Biochemist: The target is a fibronectin type-III domain-containing protein from Cytophagales: MMKNISLNLLLAGIVWACTPLDIQRKTRFITKEVTIASSTSLVATGDILDLGDVATDHGHCWATTPNPTIEDNKVSLGAVTNRGLFISQITGLTPSTTYYIRAYLQIGEQILYGDDISQETPENTPPPITTGISNISKSEATAGGNIKLGSNEISQHGHCWATTPSPTIDNNFTQNGRVNIPGDYTSLLNNLQPGMLYYVRSYAQSIGGISYGNQTTFRTPRN

The starting design is a 65-residue minibinder: DEKEQLKKEIQQILKEMQKYYKKIKRFRKSGSGSGSKSKKSNKVFKAYLKLQAKLFKLLDKLRQQ

This is the structural model for those sequences.
Amino acid sequence: MMKNISLNLLLAGIVWACTPLDIQRKTRFITKEVTIASSTSLVATGDILDLGDVATDHGHCWATTPNPTIEDNKVSLGAVTNRGLFISQITGLTPSTTYYIRAYLQIGEQILYGDDISQETPENTPPPITTGISNISKSEATAGGNIKLGSNEISQHGHCWATTPSPTIDNNFTQNGRVNIPGDYTSLLNNLQPGMLYYVRSYAQSIGGISYGNQTTFRTPRN
Amino acid sequence: DEKEQLKKEIQQILKEMQKYYKKIKRFRKSGSGSGSKSKKSNKVFKAYLKLQAKLFKLLDKLRQQ
Repeated sequence: MMKNISLNLLLAGIVWACTPLDIQRKTRFITKEVTIASSTSLVATGDILDLGDVATDHGHCWATTPNPTIEDNKVSLGAVTNRGLFISQITGLTPSTTYYIRAYLQIGEQILYGDDISQETPENTPPPITTGISNISKSEATAGGNIKLGSNEISQHGHCWATTPSPTIDNNFTQNGRVNIPGDYTSLLNNLQPGMLYYVRSYAQSIGGISYGNQTTFRTPRN
Repeated sequence: DEKEQLKKEIQQILKEMQKYYKKIKRFRKSGSGSGSKSKKSNKVFKAYLKLQAKLFKLLDKLRQQ
């Protein structure tokens, strides 16, 4: 009689020991990599190496101070049941700012964090100036632009144009190359249609992304 | 399965971008105002920007799946 009571207490004690330490032991994951996508965005990867229980949420959290938590900022990717790579796109960041990023998993009420990785966002690409249009013919024009003095490393620049407002590099555009000397530049706008209204913007590109200058317009003659 | 292939492709691009980014930072730290390094820096910048454009397309594709 007395031995059976003691055995039941021992079994209850064993069952009682399966909680947060068990989850930590069965769960292995890392904050794998953080890569600059633009001056305002990062891409973070994480990797689940072992997962004993279903995670009800996973993703990355981030802040401007070390050891961020999900109370700071997070990208939530939802539940996960299997090992493998996961990818968070982190946006809305401030340029020229150091961020700390950690992978996280939520298992039940417990939230687990990987080590943090720090990454500084690059500065914005300084927007160029669109200075005017000249030498307009039925099929060609010359667009002027200016790369501001003191602009950071500009890897590509030129002009973009379209028959609709706010042209981008997804429209017609030139690729004038790296900026060797800041200042005035021109682009040939070719293959224009006669008698058409065109919208034009200068552009510059750096590791921080693409910036567009002010919009201007011109019309090609019919003849 | 297709989603997992896409994630692996994105990871590979991110690794290559990190390699080029480290080279870009070294060029800036070494007093990169001189012209002698400009051809190497230009090639590295071009490679990085091509990878970045591809990354954004793949991320958009991943988000839609």

How does it sit?

Structural biologist: Every structure and binding verdict here comes from computation rather than measurement. Two helices lie against the target's strands and neighboring loops. On helix 1, K7, I10 and Q11 cover target K32, L85 and I87, while L14, M17 and Q18 gather around target T35. Helix 2 runs from target R178 and E153, past Q205 and I207, to A37 and Q89.

Biochemist: Binder F56 rests on target A37. What does F56L do?

Structural biologist: Computed binding holds level. Leucine makes no lasting contact, and binder K7 stops packing on target L85, so the ring's contact with A37 seems dispensable. The parent sequence keeps F56.

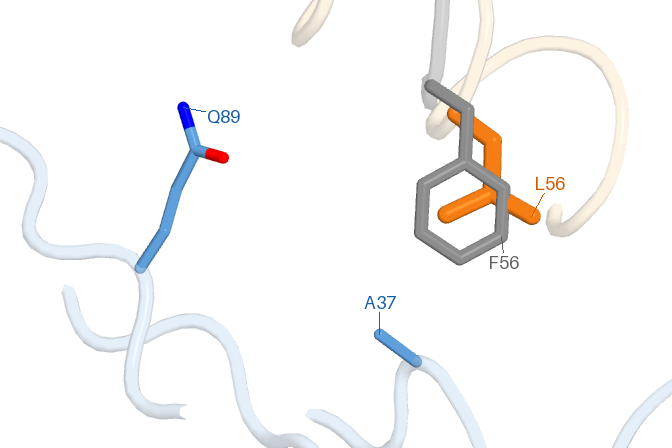
F56L near target A37 and Q89, with the old side chain gray, the new one orange and target residues blue. In every panel, a dashed line is a polar contact in that particular model; the text goes by what most predictions agree on, which may be fewer bonds.

Biochemist: What about L14Y, where the binder's leucine sits against target T35 and V43?

Structural biologist: The predicted effect is strongly negative. The mutant has no reliable placement on the target, perhaps because the ring is too bulky to fit between helix and strands.

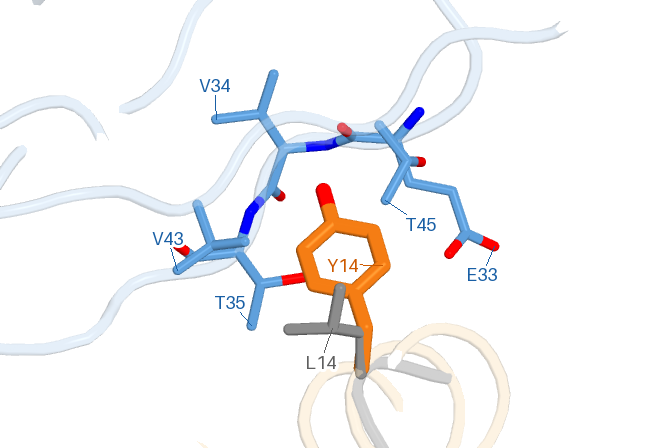
L14Y laid onto the earlier design's pose, beside target E33, T35, V43 and T45.

Biochemist: Binder I10 leans on target I87. And I10M?

Structural biologist: Computed binding goes down sharply, and the pose becomes uncertain. Methionine is also hydrophobic, so its longer, more flexible shape may be the difficulty.

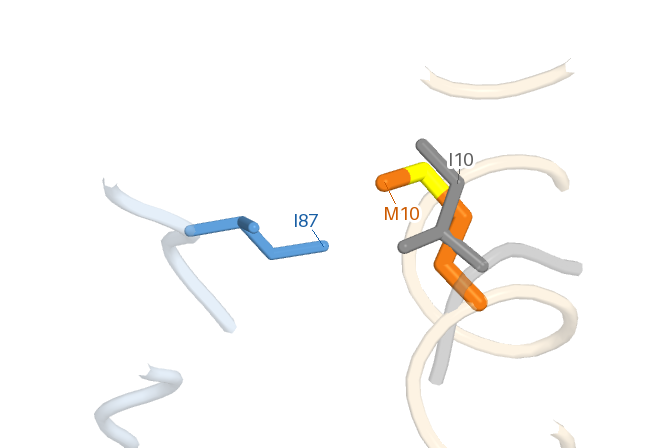
I10M beside target I87.

Biochemist: On helix 2, L59 lies against target Q89. How does L59K fare?

Structural biologist: It is expected to hurt badly, and no trustworthy complex emerges. Target V43 and I87 are nearby, so lysine plausibly brings a charge into partly nonpolar surroundings.

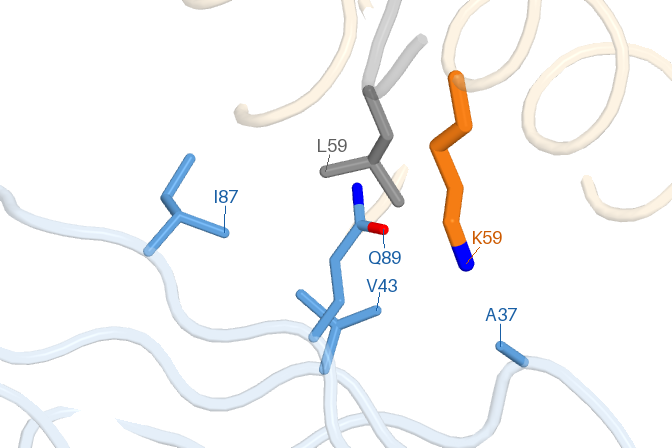
L59K with target A37, V43, I87 and Q89.

Biochemist: I24V shortens a binder side chain that only grazes target I207. Does that register?

Structural biologist: The prediction hardly moves, and I24 stays. Valine loses touch with the target, binder Q11 leaves target K32, and binder R28 loses its salt bridge to target E123. Those contacts apparently matter little here.

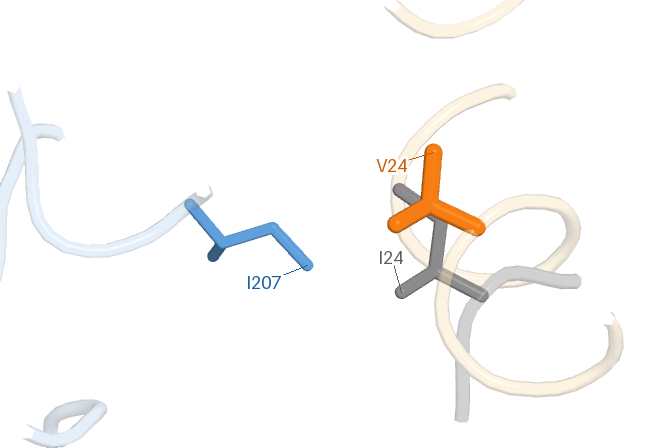
I24V near target I207.

Biochemist: Back at binder L14, over target T35 and V43, what happens with L14W?

Structural biologist: Computed binding drops steeply, with no dependable pose. As with tyrosine, I infer too little room for a large ring.

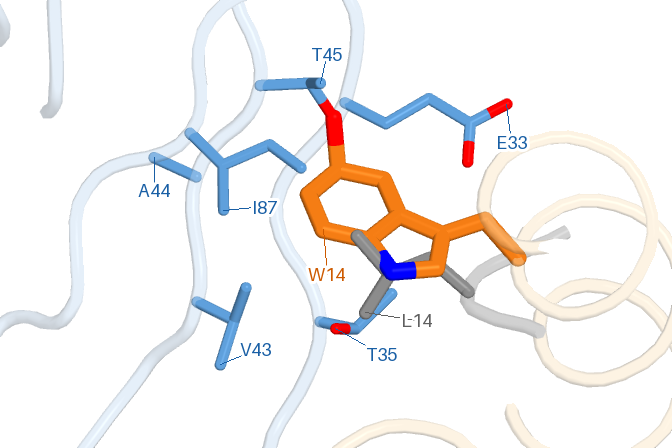
L14W among target E33, T35, V43, A44, T45 and I87.

Biochemist: Binder Q52 hydrogen-bonds to the backbone of target A37. What about Q52R?

Structural biologist: The predicted effect is positive, and R52 enters the parent sequence. Arginine keeps that bond, packs on A37 and also bonds to the backbone of target S206 and I207. Its long side chain, tipped with hydrogen-bond donors, probably suits the carbonyls of that loop.

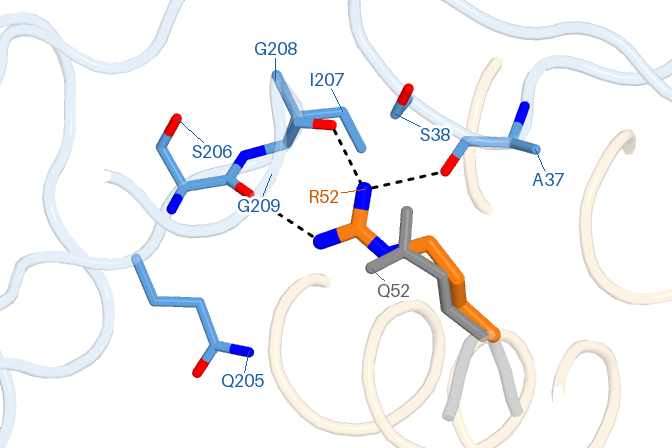
Q52R with target A37, S38 and the Q205–G209 loop.

Biochemist: With R52 in place, binder L59 still touches target Q89. How does L59K do now?

Structural biologist: Again computed binding goes far down and the placement is unreliable. The site seems to disfavor lysine in either background.

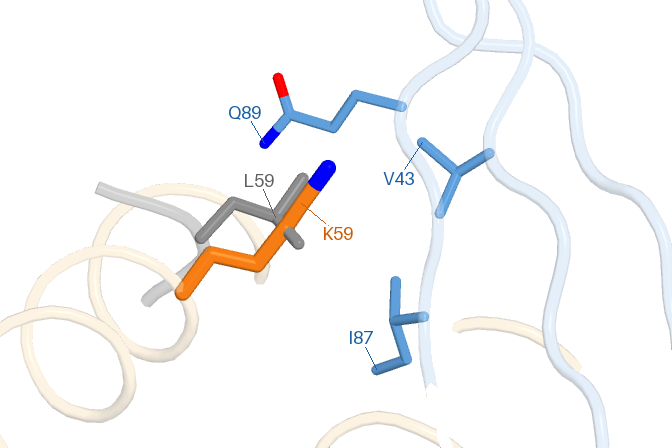
L59K beside target V43, I87 and Q89.

Biochemist: Take K7D/K39M/F45L. Binder K7 bonds to the backbone of target L85 and packs on L85 and I87. K39 has no regular partner, and F45 covers target E153, S155, S206 and I207.

Structural biologist: Together they are expected to hurt considerably. D7 only brushes L85, M39 finds no partner, and L45 retains just E153. Binder Q18 also loses its hydrogen bonds to target V34 and T35. Both helices lose contacts, so I cannot blame any single change.

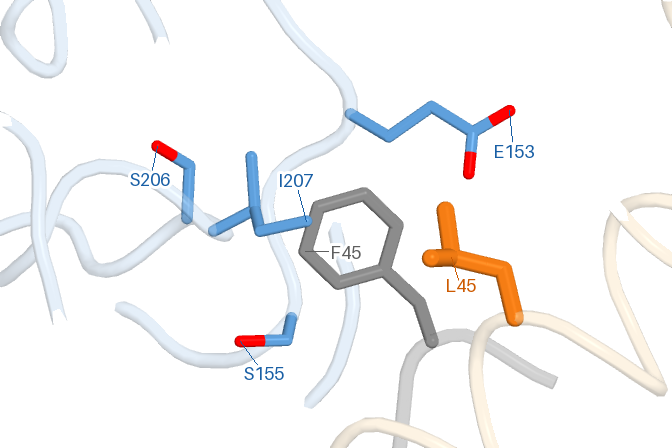
F45L with target E153, S155, S206 and I207.

Biochemist: What does L49I do, at the binder leucine resting on target Q205?

Structural biologist: Computed binding goes up, so the parent sequence takes I49. Yet isoleucine only skims Q205, and binder K7 stops packing on target L85. The contacts do not explain this gain.

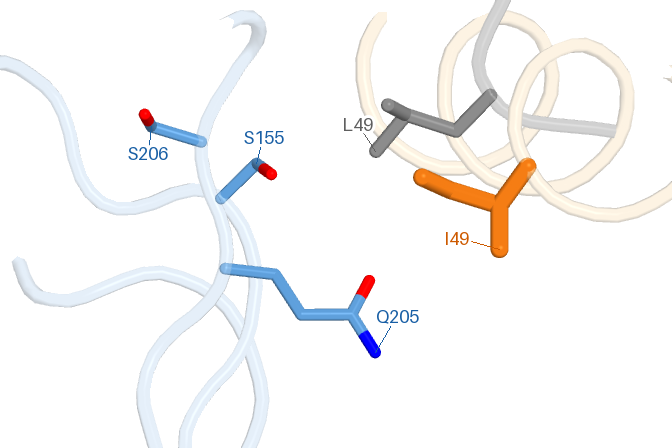
L49I near target S155, Q205 and S206.

Biochemist: Now K7F/K8F/Q11M. Binder K7 bonds to target L85's backbone and touches I87, K8 grazes L85, and Q11 lies on target K32 and L85.

Structural biologist: The predicted effect is heavily negative. F7 keeps I87 but cannot make lysine's hydrogen bond, and F8 has no lasting contact. M11 adds target T45, while binder Q18 loses its bond to target V34's backbone. Lost polar contacts may outweigh the added packing, though the changes cannot be separated.

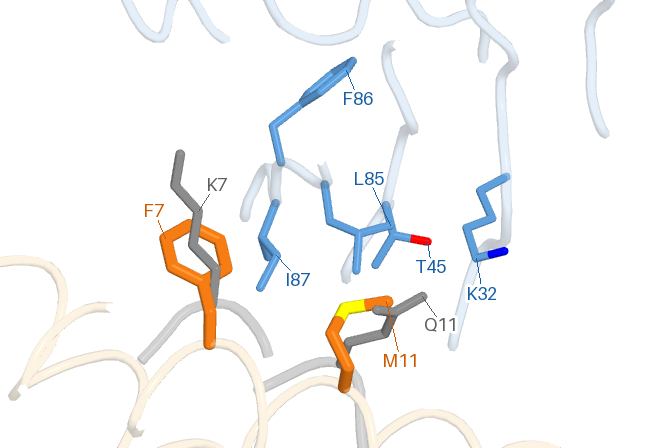
Q11M and K7F with target K32, T45, L85, F86 and I87.

Biochemist: L14G removes the binder side chain that meets target T35 and V43. What follows?

Structural biologist: Computed binding is essentially unchanged, and L14 remains. Glycine's backbone hydrogen-bonds to T35, binder K7 and K8 pack on target L85, and binder Q18 bonds to target I36's backbone. These may offset the lost packing. Position 14 seems to tolerate less bulk much more readily than a large ring.

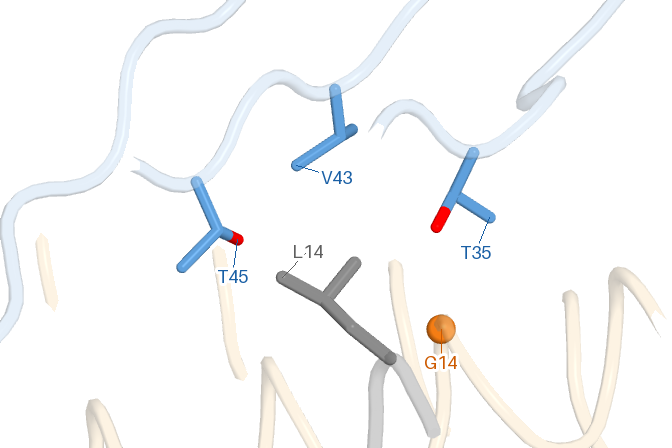
L14G with target T35, V43 and T45.

Biochemist: K39E reverses a binder charge that has no regular target partner. Any effect?

Structural biologist: It is predicted to be neutral and is not kept. Binder K7 regains packing on target L85, but E39 itself stays clear of the target, which probably explains the indifference.

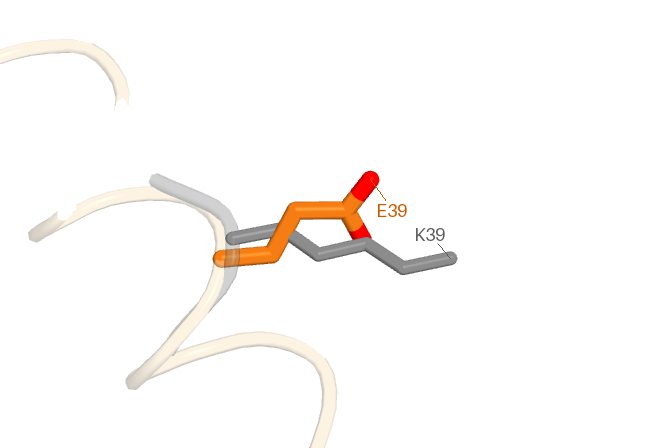
K39E, with the old binder laid onto the new pose and no target residue close enough to draw.

Biochemist: Consider Q18N/N42D/F45I. Binder Q18 bonds to target T35 and the V34 backbone, N42 just reaches target R178, and F45 lies on target S155, S206 and I207.

Structural biologist: This mutant is expected to help, and it becomes the parent sequence. N18 keeps glutamine's bonds and adds target E33 and Q119. D42 forms a salt bridge with R178, and I45 packs on target E153 and I207. Binder L14 gains target E33 and a backbone bond to T35, although binder Y21 leaves I207. The richer polar network and the charge pairing are plausible reasons, but the credit belongs to the set.

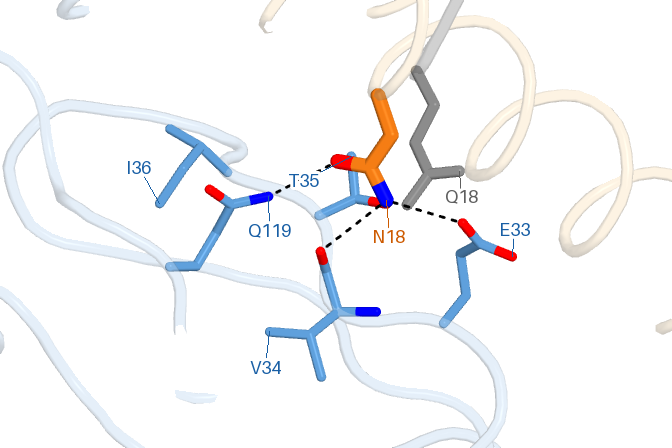
Q18N with target E33, V34, T35, I36 and Q119.

Biochemist: What about K8Q/I10L/L55R? Binder K8 brushes target L85, I10 sits on target I87, and L55 grazes target V43.

Structural biologist: Computed binding falls a long way. Q8 and L10 keep similar contacts, and R55 bonds to target I36's backbone and packs on A37. Binder Y21 regains target I207, but binder Q11 and L14 lose target E33, and M17 loses T35. Helix 1 may be nudged out of place, though by which change is unclear.

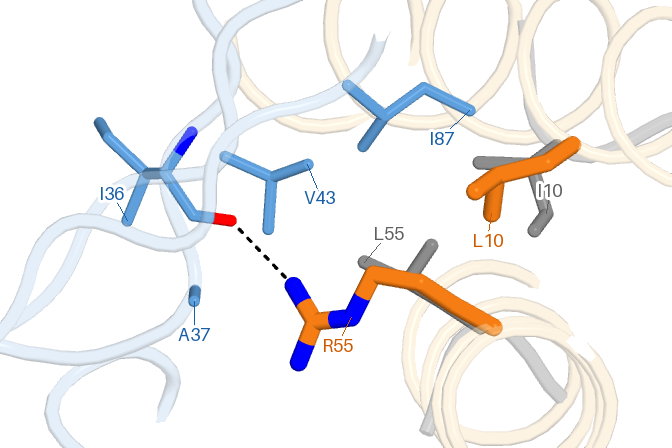
L55R and I10L with target I36, A37, V43 and I87.

Biochemist: Binder K39 still lacks a partner. How does K39E behave in this parent sequence?

Structural biologist: Once more the prediction is flat. Glutamate makes no lasting contact either, and K39 stays.

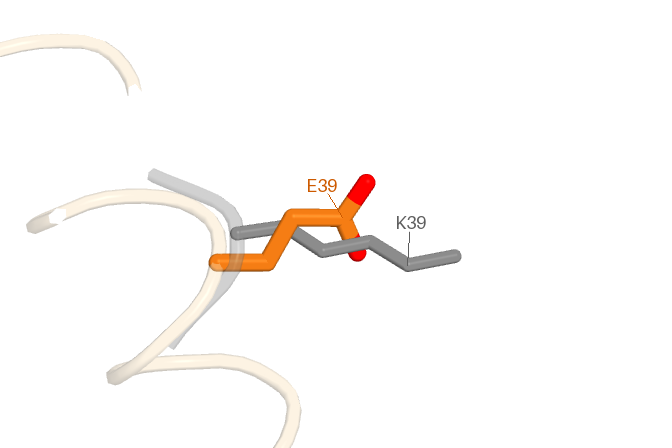
K39E, with no target residue near enough to show.

Biochemist: And K50E, at another binder lysine without a regular target contact?

Structural biologist: It is expected neither to help nor to hurt, so it is left out. E50 also stays off the target, where its charge presumably matters little.

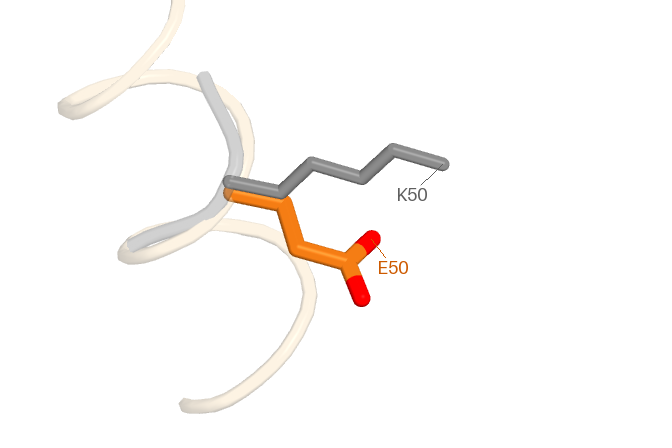
K50E, with no target residue within drawing range.

Biochemist: Binder K46 has no lasting contact either. What does K46I bring?

Structural biologist: Computed binding stays about the same, and K46 is retained. The hydrophobic side chain finds no target surface to settle on.

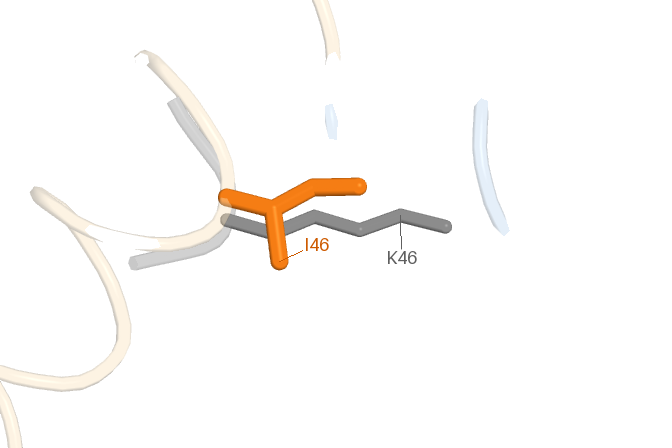
K46I, with no target residue close enough to appear.

Biochemist: Which design comes out best overall?

Structural biologist: The one carrying Q18N/N42D/F45I/L49I/Q52R: DEKEQLKKEIQQILKEMNKYYKKIKRFRKSGSGSGSKSKKSDKVIKAYIKLRAKLFKLLDKLRQQ

Its predicted binding is far better than the starting design's, and its interface is modelled with confidence.

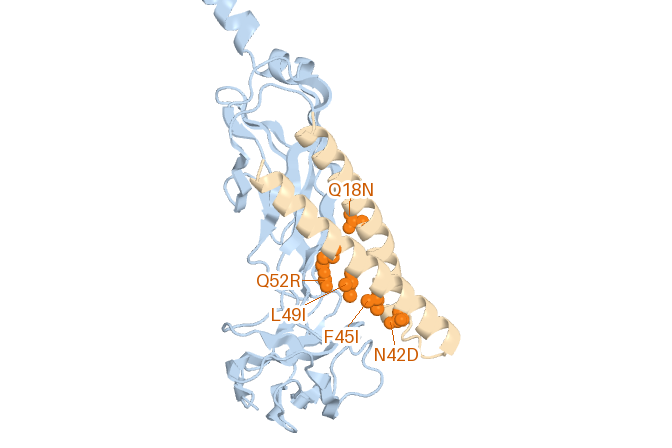
The whole final complex, with the target pale blue, the binder pale orange and side chains that differ from the start as orange spheres.

Biochemist: So what does this target want from a binder?

Structural biologist: On helix 1, the predictions favor isoleucine at 10 against target I87, and leucine at 14 over target T35 and V43, although glycine is tolerated there. Polar side chains accompany them: K7 bonding to target L85's backbone, Q11 to target E33 and T45, and N18 to the surface around T35.

On helix 2, they favor arginine at 52 for the backbone of target S206 and I207, isoleucine at 49 beside target Q205, and leucine at 59 against target Q89. Aspartate at 42 pairs with target R178 and isoleucine at 45 covers target E153 and I207, but they and N18 are supported only as a group.

The predictions argue against large rings at 14, methionine at 10 and lysine at 59, and more tentatively against replacing K7. The single changes at 24, 39, 46, 50 and 56 make little computed difference.